The target is bacterial 2-amino-4-hydroxy-6-hydroxymethyldihydropteridine pyrophosphokinase.

Target sequence: MTDAFIGLGSNLADPTAQLARAVTELATLPDTTLVAQSAFYSSHPVGPQDQPDFVNGAVWLRTRLRPLQLLDHLQAIERHHGRERKQHWGPRTLDLDLLIFGDHTINDERLTVPHPELPNRDFVLQPLLDLNADLTLPDGRTIARLRQQCPDNNLRPLPPLPREPFPPG

Starting nanobody, numbered sequentially: EVQLVESGGGLVKPGGSLRLSCAASGFTLRIYITAWFRQAPGKEREFVSKIERDGTIDYADSVKGRFTISRDNAKNSLYLQMNSLRAEDTAVYYCARFSSGLGQSLEIWGQGTLVTVSS

Backbone model:
Amino acid sequence: MTDAFIGLGSNLADPTAQLARAVTELATLPDTTLVAQSAFYSSHPVGPQDQPDFVNGAVWLRTRLRPLQLLDHLQAIERHHGRERKQHWGPRTLDLDLLIFGDHTINDERLTVPHPELPNRDFVLQPLLDLNADLTLPDGRTIARLRQQCPDNNLRPLPPLPREPFPPG
Amino acid sequence: EVQLVESGGGLVKPGGSLRLSCAASGFTLRIYITAWFRQAPGKEREFVSKIERDGTIDYADSVKGRFTISRDNAKNSLYLQMNSLRAEDTAVYYCARFSSGLGQSLEIWGQGTLVTVSS
């Protein structure tokens, strides 16, 4: 079993619903257990300003899948969420990214791990801190220190999803 | 430092062809969504073509069948082959990298190369 950390992102009109559905799908992957999920965070677009706000989160999986097998599953989930609409360019329905896979450093044609944008993005680092405050990259850098060094890009935590159980029995 | 540098623009007659190149430095092009955009004078920048992270290729309807996007991983370069050029294709063409991360736009743009299609 290997600890895998998955980043989630969306900027459609109801991106929290897209992320919540994706978390459920990730929890049902073969040979995989969902250990934890982060809060969701909103931020303003960095590029073109006429886009909806972005929402990001992360999940901690424990898996027997190999990295490229896990990637295949992530890409399949992405395809189901948005690329069936055949949009050429525009807001993204869902992105799923393998951020960290155990202590591995991967440089494959299809996959780079740790994710190259991870050290420089508050919308990646903060959800990872929610999952494990002591999380450390294979090269020894801690997520906590990287977050401290990262510019604040107006990252705002969203209220918890309506995951509250029905009234206690 | 990350950069994208376009080349290959110029003056061409209607019906002609041009091949644009975009050299990336400071990052590996293959692991990002990469695209070509264009901007005609007085207009908004518009999408031309992209290669997704999984290799899927899309084209704007106005260029489909005439333009071909490709990527050479060994040269860390993106290309746009433009055939059957029309006056309406006159624009500054930009190469762009978009983040593959988390539904966020982590875009880097080149400075552009001018394509002029006129008789």
């Amino acid at each position: 079993m290997t600890d895998a950390f998955i980043g989630l992102g969306s900027n459609l009109a109801d991106p929290t619903a897209q992320l919540a559905r994706a978390v459920t799908e990730l929890a049902t992957l073969p040979d995989t257990t969902l250990v934890a999920q982060s809060a969701f965070y909103s931020s303003h677009p960095v590029g073109p300003q006429d886009q909806p706000d972005f929402v990001n989160g992360a999940v901690w999986l424990r898996t027997r899948l190999r990295p490229l097998q896990l990637l295949d599953h992530l890409q399949a989930i992405e395809r189901h969420h948005g690329r069936e609409r055949k949009q050429h360019w525009g807001p993204r329905t869902l992105d799923l990214d393998l951020l960290i896979f155990g202590d591995h450093t991967i440089n494959d044609e299809r996959l780079t791990v740790p994710h190259p944008e991870l050290p420089n993005r508050d919308f990646v680092l903060q959800p990872l801190l929610d999952l494990n405050a002591d999380l450390t990259l294979p090269d020894g850098r801690t997520i906590a220190r990287l977050r401290q060094q990262c510019p604040d890009n107006n990252l705002r935590p969203l209220p918890p999803l309506p995951r509250e159980p029905f009234p206690p029995g | 430092e990350v950069q994208l540098v376009e080349s290959g623009g110029g003056l061409v007659k209607p019906g002609g062809s041009l091949r644009l190149s975009c050299a990336a430095s400071g990052f590996t092009l293959r692991i990002y969504i990469t695209a070509w955009f264009r901007q005609a004078p007085g207009k908004e920048r518009e999408f031309v073509s992209k290669i997704e992270r999984d290799g899927t290729i899309d084209y704007a309807d106005s260029v489909k069948g005439r333009f071909t996007i490709s990527r050479d991983n060994a040269k860390n370069s993106l290309y746009l082959q433009m055939n059957s050029l029309r006056a309406e294709d006159t624009a500054v063409y930009y190469c762009a990298r978009f983040s593959s991360g988390l539904g966020q736009s982590l875009e880097i743009w080149g400075q552009g190369t001018l394509v002029t299609v006129s008789s």

All structures and binding outcomes here are computed predictions, not measurements.

## Design 1: Tyr32, Leu102, Glu107

Is it favourable to change the binder's tyrosine 32 to isoleucine, leucine 102 to proline and glutamate 107 to histidine?

Prediction: No, unfavourable. Neither this design nor the starting nanobody, our reference, has a reliable pose, so contacts cannot explain why.

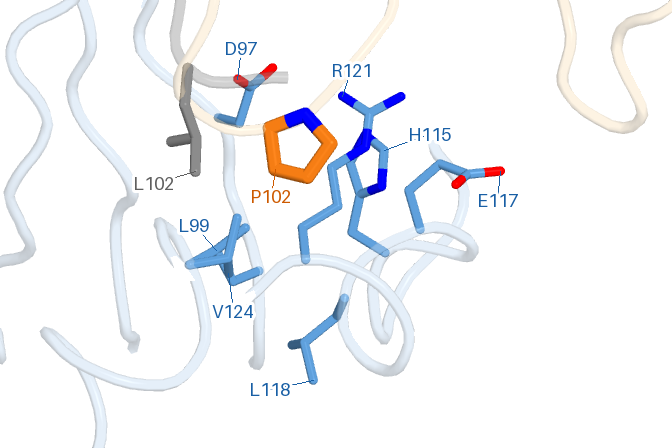
Leucine 102 to proline, with the old side chain gray, the new one orange and target residues, including Asp97 and His115, blue. Throughout, dashed lines are the polar contacts of just the one model drawn; the text counts only contacts that most of the models share.

## Design 2: Asp58

Does aspartate 58 to serine improve binding?

Prediction: No, it is a regression. CDR2 loses a negative charge, and the binder's placement stays uncertain.

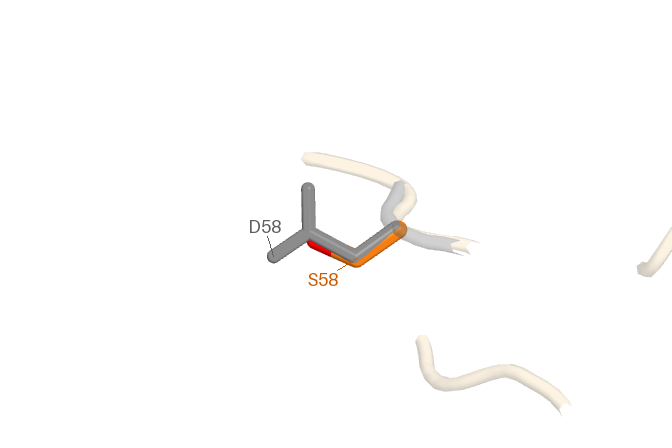
Aspartate 58 to serine, with the old binder overlaid on the new pose and no target residue close enough to draw.

## Design 3: Ile31, Asp58, Gln104

Would binding suffer with isoleucine 31 to alanine, aspartate 58 to tyrosine and glutamine 104 to tryptophan?

Prediction: Yes, it would. Even with two added aromatic side chains, no dependable pose emerges.

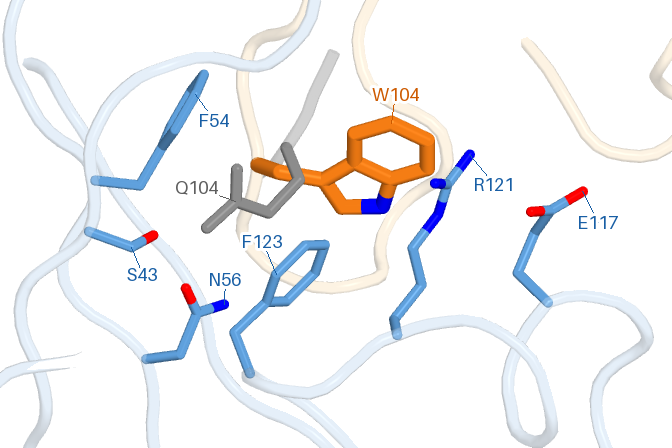
Glutamine 104 to tryptophan, with target Phe54 and Phe123.

## Design 4: Gly103

How would glycine 103 to glutamate affect the interaction?

Prediction: It would weaken it. CDR3 trades flexibility for charge, but without a trustworthy pose the cause is unclear.

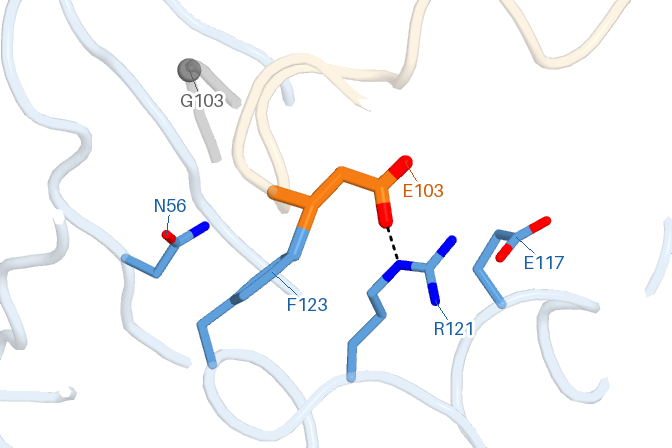
Glycine 103 to glutamate, with target Arg121 and Phe123 and the old binder overlaid on the new pose.

## Design 5: Asp58, Tyr59, Leu106

Which binds more strongly, the reference or a design with aspartate 58 to tyrosine, tyrosine 59 to lysine and leucine 106 to tyrosine?

Prediction: The reference. These CDR2 and CDR3 changes leave the interface unresolved.

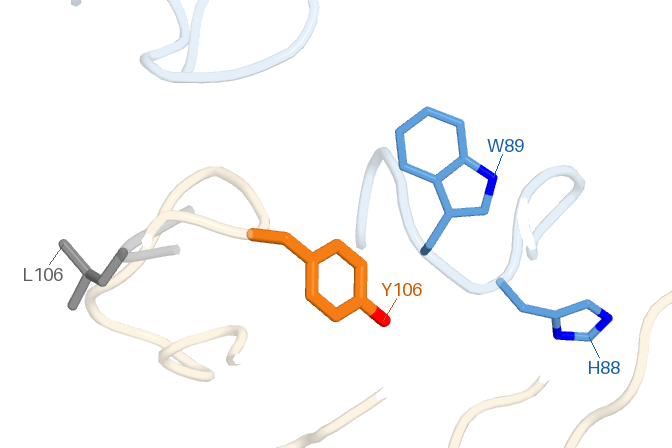
Leucine 106 to tyrosine, with target His88 and Trp89 and the old binder overlaid on the new pose.

## Design 6: Glu107

Before it goes on the order sheet, does glutamate 107 to valine hurt binding?

Prediction: Yes, binding suffers. This hydrophobic swap in CDR3 yields no reliable contacts, and the starting nanobody remains the reference.

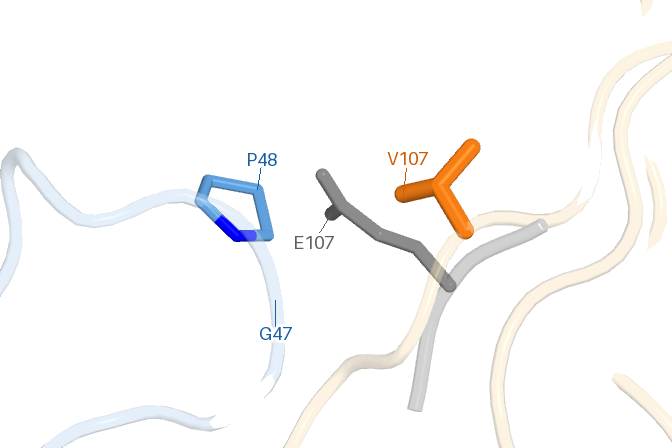
Glutamate 107 to valine, with target Gly47 and Pro48.

## Design 7: Ile33

Is isoleucine 33 to aspartate a favourable change?

Prediction: Yes, favourable, and this becomes the reference. The binder now has a credible pose, with Asp33 in CDR1 forming a salt bridge to Arg92 on a target loop. Isoleucine cannot pair with that positive charge, so the new carboxylate plausibly anchors the binder.

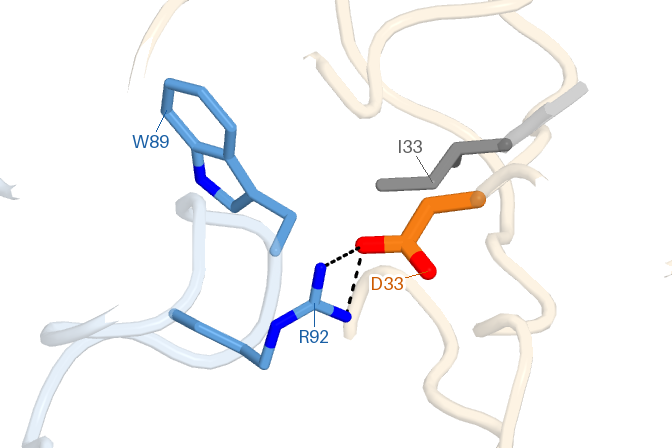
Isoleucine 33 to aspartate, with target Trp89 and Arg92.

## Design 8: Thr34, Gly103, Gln104

Do threonine 34 to methionine, glycine 103 to serine and glutamine 104 to arginine improve binding?

Prediction: No, it is about the same, and the reference stays. Binder position 34 has no lasting target contact either way. In CDR3, Arg104 gains a salt bridge to target Asp122 but drops glutamine's hydrogen bond to target Asn56, while position 103 loses its backbone bond to target Asp95. Gains and losses may cancel.

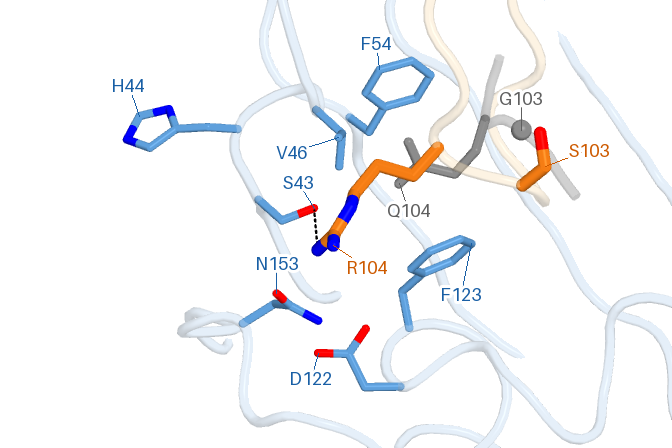
Glutamine 104 to arginine and glycine 103 to serine, with target Phe54, Asp122 and Phe123.

## Design 9: Gly103, Gln104, Ser105

Would binding suffer with glycine 103 to serine, glutamine 104 to arginine and serine 105 to glycine?

Prediction: No, it would hold steady, leaving the reference in place. Binder Arg104 keeps glutamine's hydrogen bonds to target Ser43 and Asn56. CDR3 loses backbone bonds to target Gly47, Asp95 and Asp97, perhaps offset by new contacts from binder Arg30 and Tyr32.

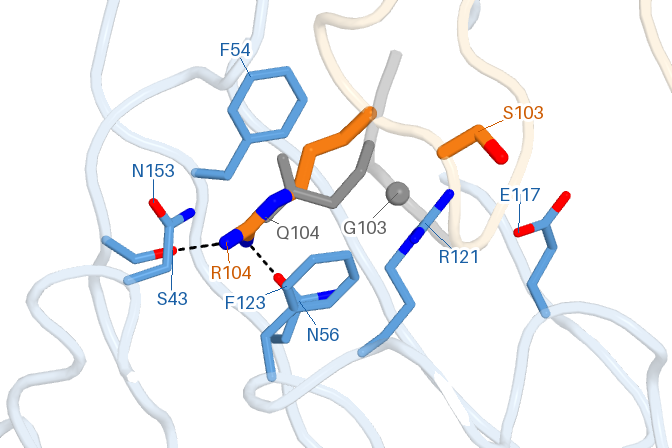
Glutamine 104 to arginine and glycine 103 to serine, with target Ser43, Phe54 and Asn56.

## Design 10: Asp33

How would aspartate 33 to glutamate affect the interaction?

Prediction: It would weaken it. Glu33 still pairs with target Arg92, but binder Glu52 loses its own bridge to that arginine, and binder Lys50 no longer rests against target Trp89. Despite gains elsewhere, the extra methylene seems to unsettle a closely fitted network.

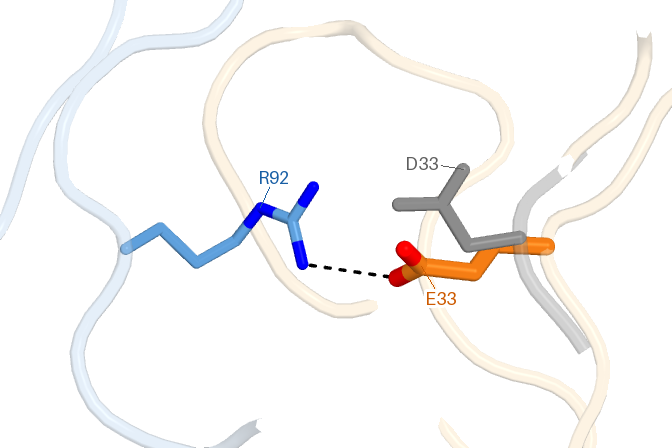
Aspartate 33 to glutamate, with target Arg92.

## Design 11: Asp58, Leu102, Ser105

Which binds more strongly, the reference or a design with aspartate 58 to asparagine, leucine 102 to tyrosine and serine 105 to lysine?

Prediction: They look equivalent, so the reference stands. Like aspartate, Asn58 lies against target His88. The bulkier Tyr102 keeps leucine's packing with target Asp97, Phe123 and Val124, but the pose shifts and positions 102 and 105 lose their backbone hydrogen bonds. A new salt bridge from binder Arg53 to target Asp95 may help compensate.

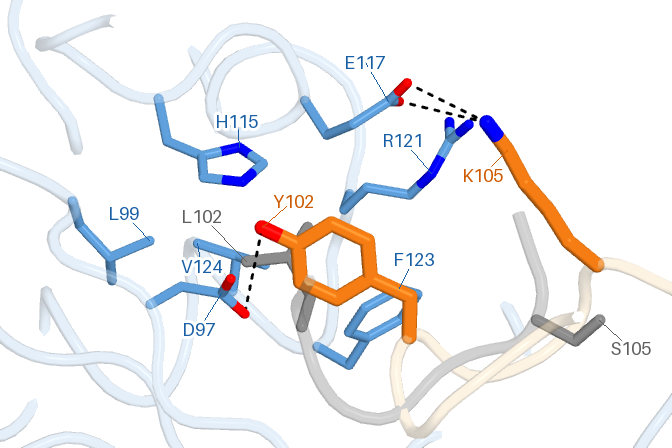
Leucine 102 to tyrosine and serine 105 to lysine, with target Asp97, Phe123 and Val124.

## Design 12: Ile31, Asp33, Asp58

Before we order them, do isoleucine 31 to valine, aspartate 33 to isoleucine and aspartate 58 to serine hurt binding?

Prediction: Yes, badly. The pose is no longer reliable. Removing Asp33's bridge to target Arg92 is the likeliest cause, given design 7, though the other changes may contribute.

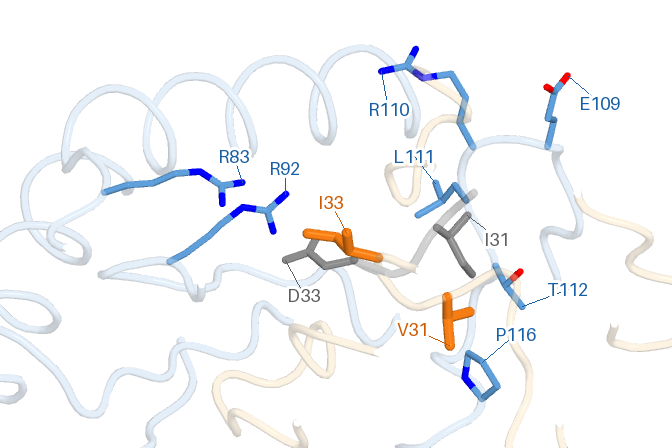
Isoleucine 31 to valine and aspartate 33 to isoleucine, with target Arg92 and Thr112.

## Design 13: Asp33, Leu102, Ser105

Is it favourable to combine aspartate 33 to isoleucine, leucine 102 to valine and serine 105 to threonine?

Prediction: No, strongly unfavourable. Again, isoleucine at binder position 33 accompanies an uncertain pose. That fits a need for the salt bridge, although two new beta-branched residues could also disturb CDR3.

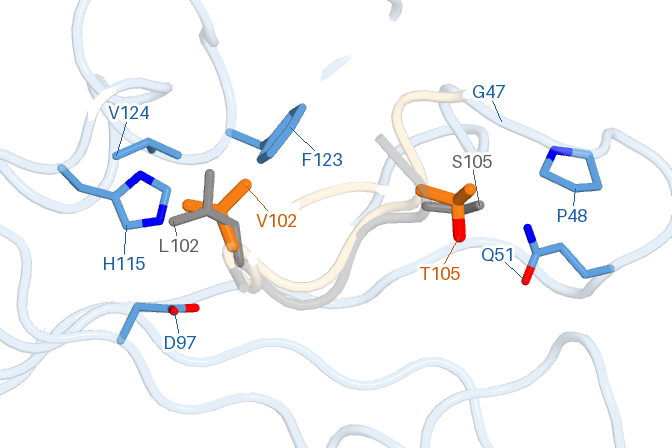
Leucine 102 to valine and serine 105 to threonine, with target Gly47, Asp97 and Val124.

## Design 14: Gly101, Leu102, Glu107

Do glycine 101 to methionine, leucine 102 to proline and glutamate 107 to histidine improve binding?

Prediction: No, they are a large regression. The pose becomes unreliable even with Asp33 present. In the reference, Gly101 grazes target Asp95, Asp97 and His115, and Leu102's backbone bonds to target Asn56 and Asp97. Methionine may crowd this site, and proline lacks a backbone NH, but no change is tested alone.

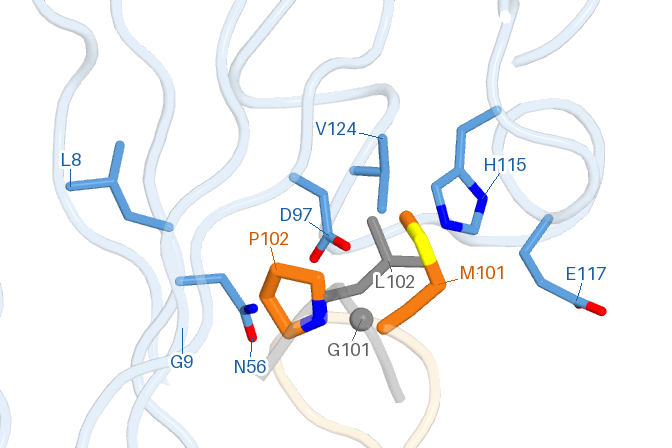
Leucine 102 to proline and glycine 101 to methionine, with target Asn56, Asp97 and His115.

## Design 15: Arg53, Asp58, Gly101

Would binding suffer with arginine 53 to histidine, aspartate 58 to glutamine and glycine 101 to histidine?

Prediction: Yes, severely, and no dependable pose remains. Arg53 in the reference's CDR2 forms salt bridges with target Glu78 and Asp97, which a shorter, mostly neutral histidine is unlikely to sustain. Added bulk at binder position 101 is another suspect.

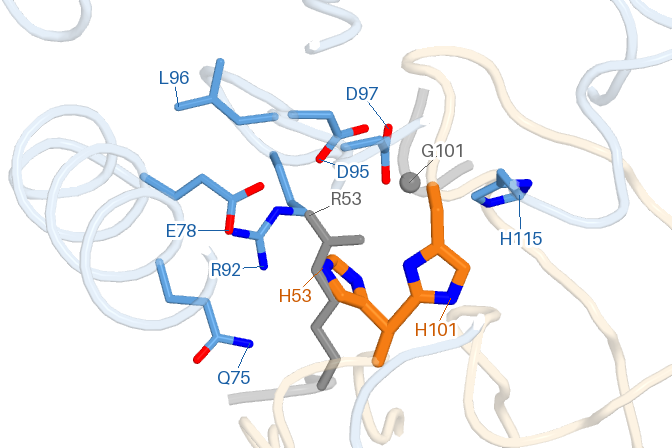
Arginine 53 to histidine and glycine 101 to histidine, with target Glu78, Asp95 and Asp97.

## Design 16: Arg30, Ser99, Gln104

How would arginine 30 to glycine, serine 99 to glycine and glutamine 104 to arginine affect the interaction?

Prediction: They would strengthen it, and all three join Asp33 in the reference. Arg104 preserves glutamine's contacts and adds a hydrogen bond to the backbone of target His44. The glycines replace residues that only brush the target, and binder Ile31 and Asn73 gain packing against target Leu111 and Glu109, respectively. Since Arg104 also appears in two neutral designs, the glycines may help the loops settle.

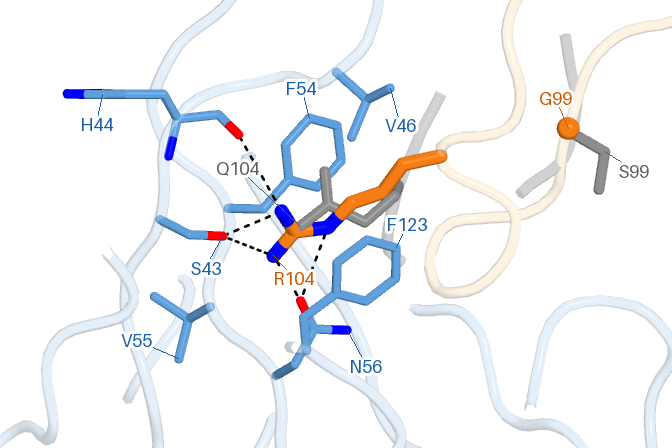
Glutamine 104 to arginine and serine 99 to glycine, with target Ser43, His44 and Asn56.

## Design 17: Phe98, Gly103, Ser105

Which binds more strongly, the reference or a design with phenylalanine 98 to leucine, glycine 103 to serine and serine 105 to glycine?

Prediction: The new design appears far stronger and becomes the reference. None of these CDR3 positions holds a lasting contact in design 16. Leu98 still has none, while Ser103 and Gly105 merely skim target Arg121 and Val46, respectively. However, the backbones of binder Leu102 and Arg104 gain hydrogen bonds to target Arg121, suggesting a better loop shape. Ser103 and Gly105 also occur in the neutral design 9, so the benefit may depend on Leu98 or the glycines at 30 and 99.

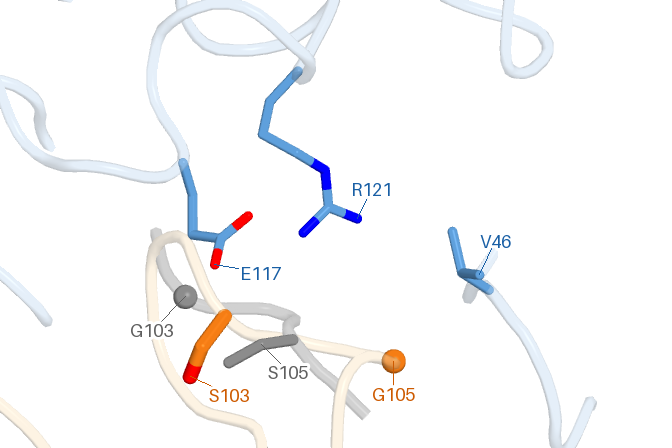
Glycine 103 to serine and serine 105 to glycine, with target Val46, Glu117 and Arg121.

## What the predictions favour

Design 17 is the best overall, predicted to bind far better than the start. It combines the changes from designs 7, 16 and 17.

Final sequence: EVQLVESGGGLVKPGGSLRLSCAASGFTLGIYDTAWFRQAPGKEREFVSKIERDGTIDYADSVKGRFTISRDNAKNSLYLQMNSLRAEDTAVYYCARLGSGLSRGLEIWGQGTLVTVSS

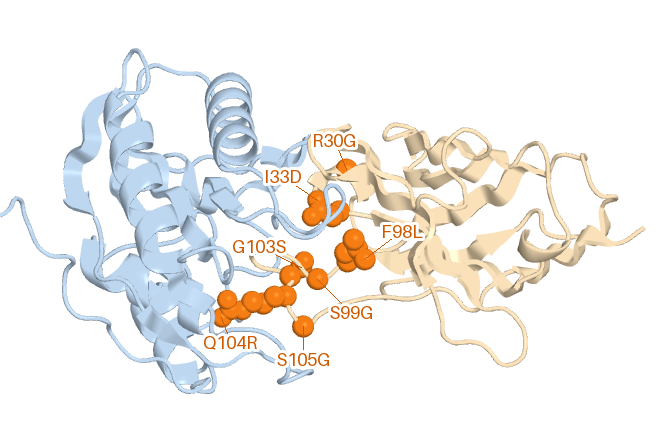
The final complex, with the target pale blue, the binder pale orange and side chains that differ from the start as orange spheres.

The predictions favour matched charges in CDR1 and CDR2. The clearest case is a short acid at binder position 33 facing target Arg92: aspartate outperforms both isoleucine and glutamate. In the final model, binder Glu52 pairs with target Arg83 and Arg92, binder Asp54 with target Arg79, and binder Arg53 with target Glu78 and Asp97. Binder Phe47 and Asp58 lie against target Trp89.

In CDR3, the predictions favour glycine at 101, a hydrophobic residue such as leucine at 102 against target Leu99 and Val124, and a long hydrogen-bonding side chain at 104 that lies along target Phe54 and Phe123 to reach Ser43 and Asn56. Small residues at binder positions 99, 103 and 105 may help the backbone fit.

They disfavour replacing Asp33 and, on the weaker evidence of combined changes, losing Arg53, adding bulk at 101 or placing proline at 102.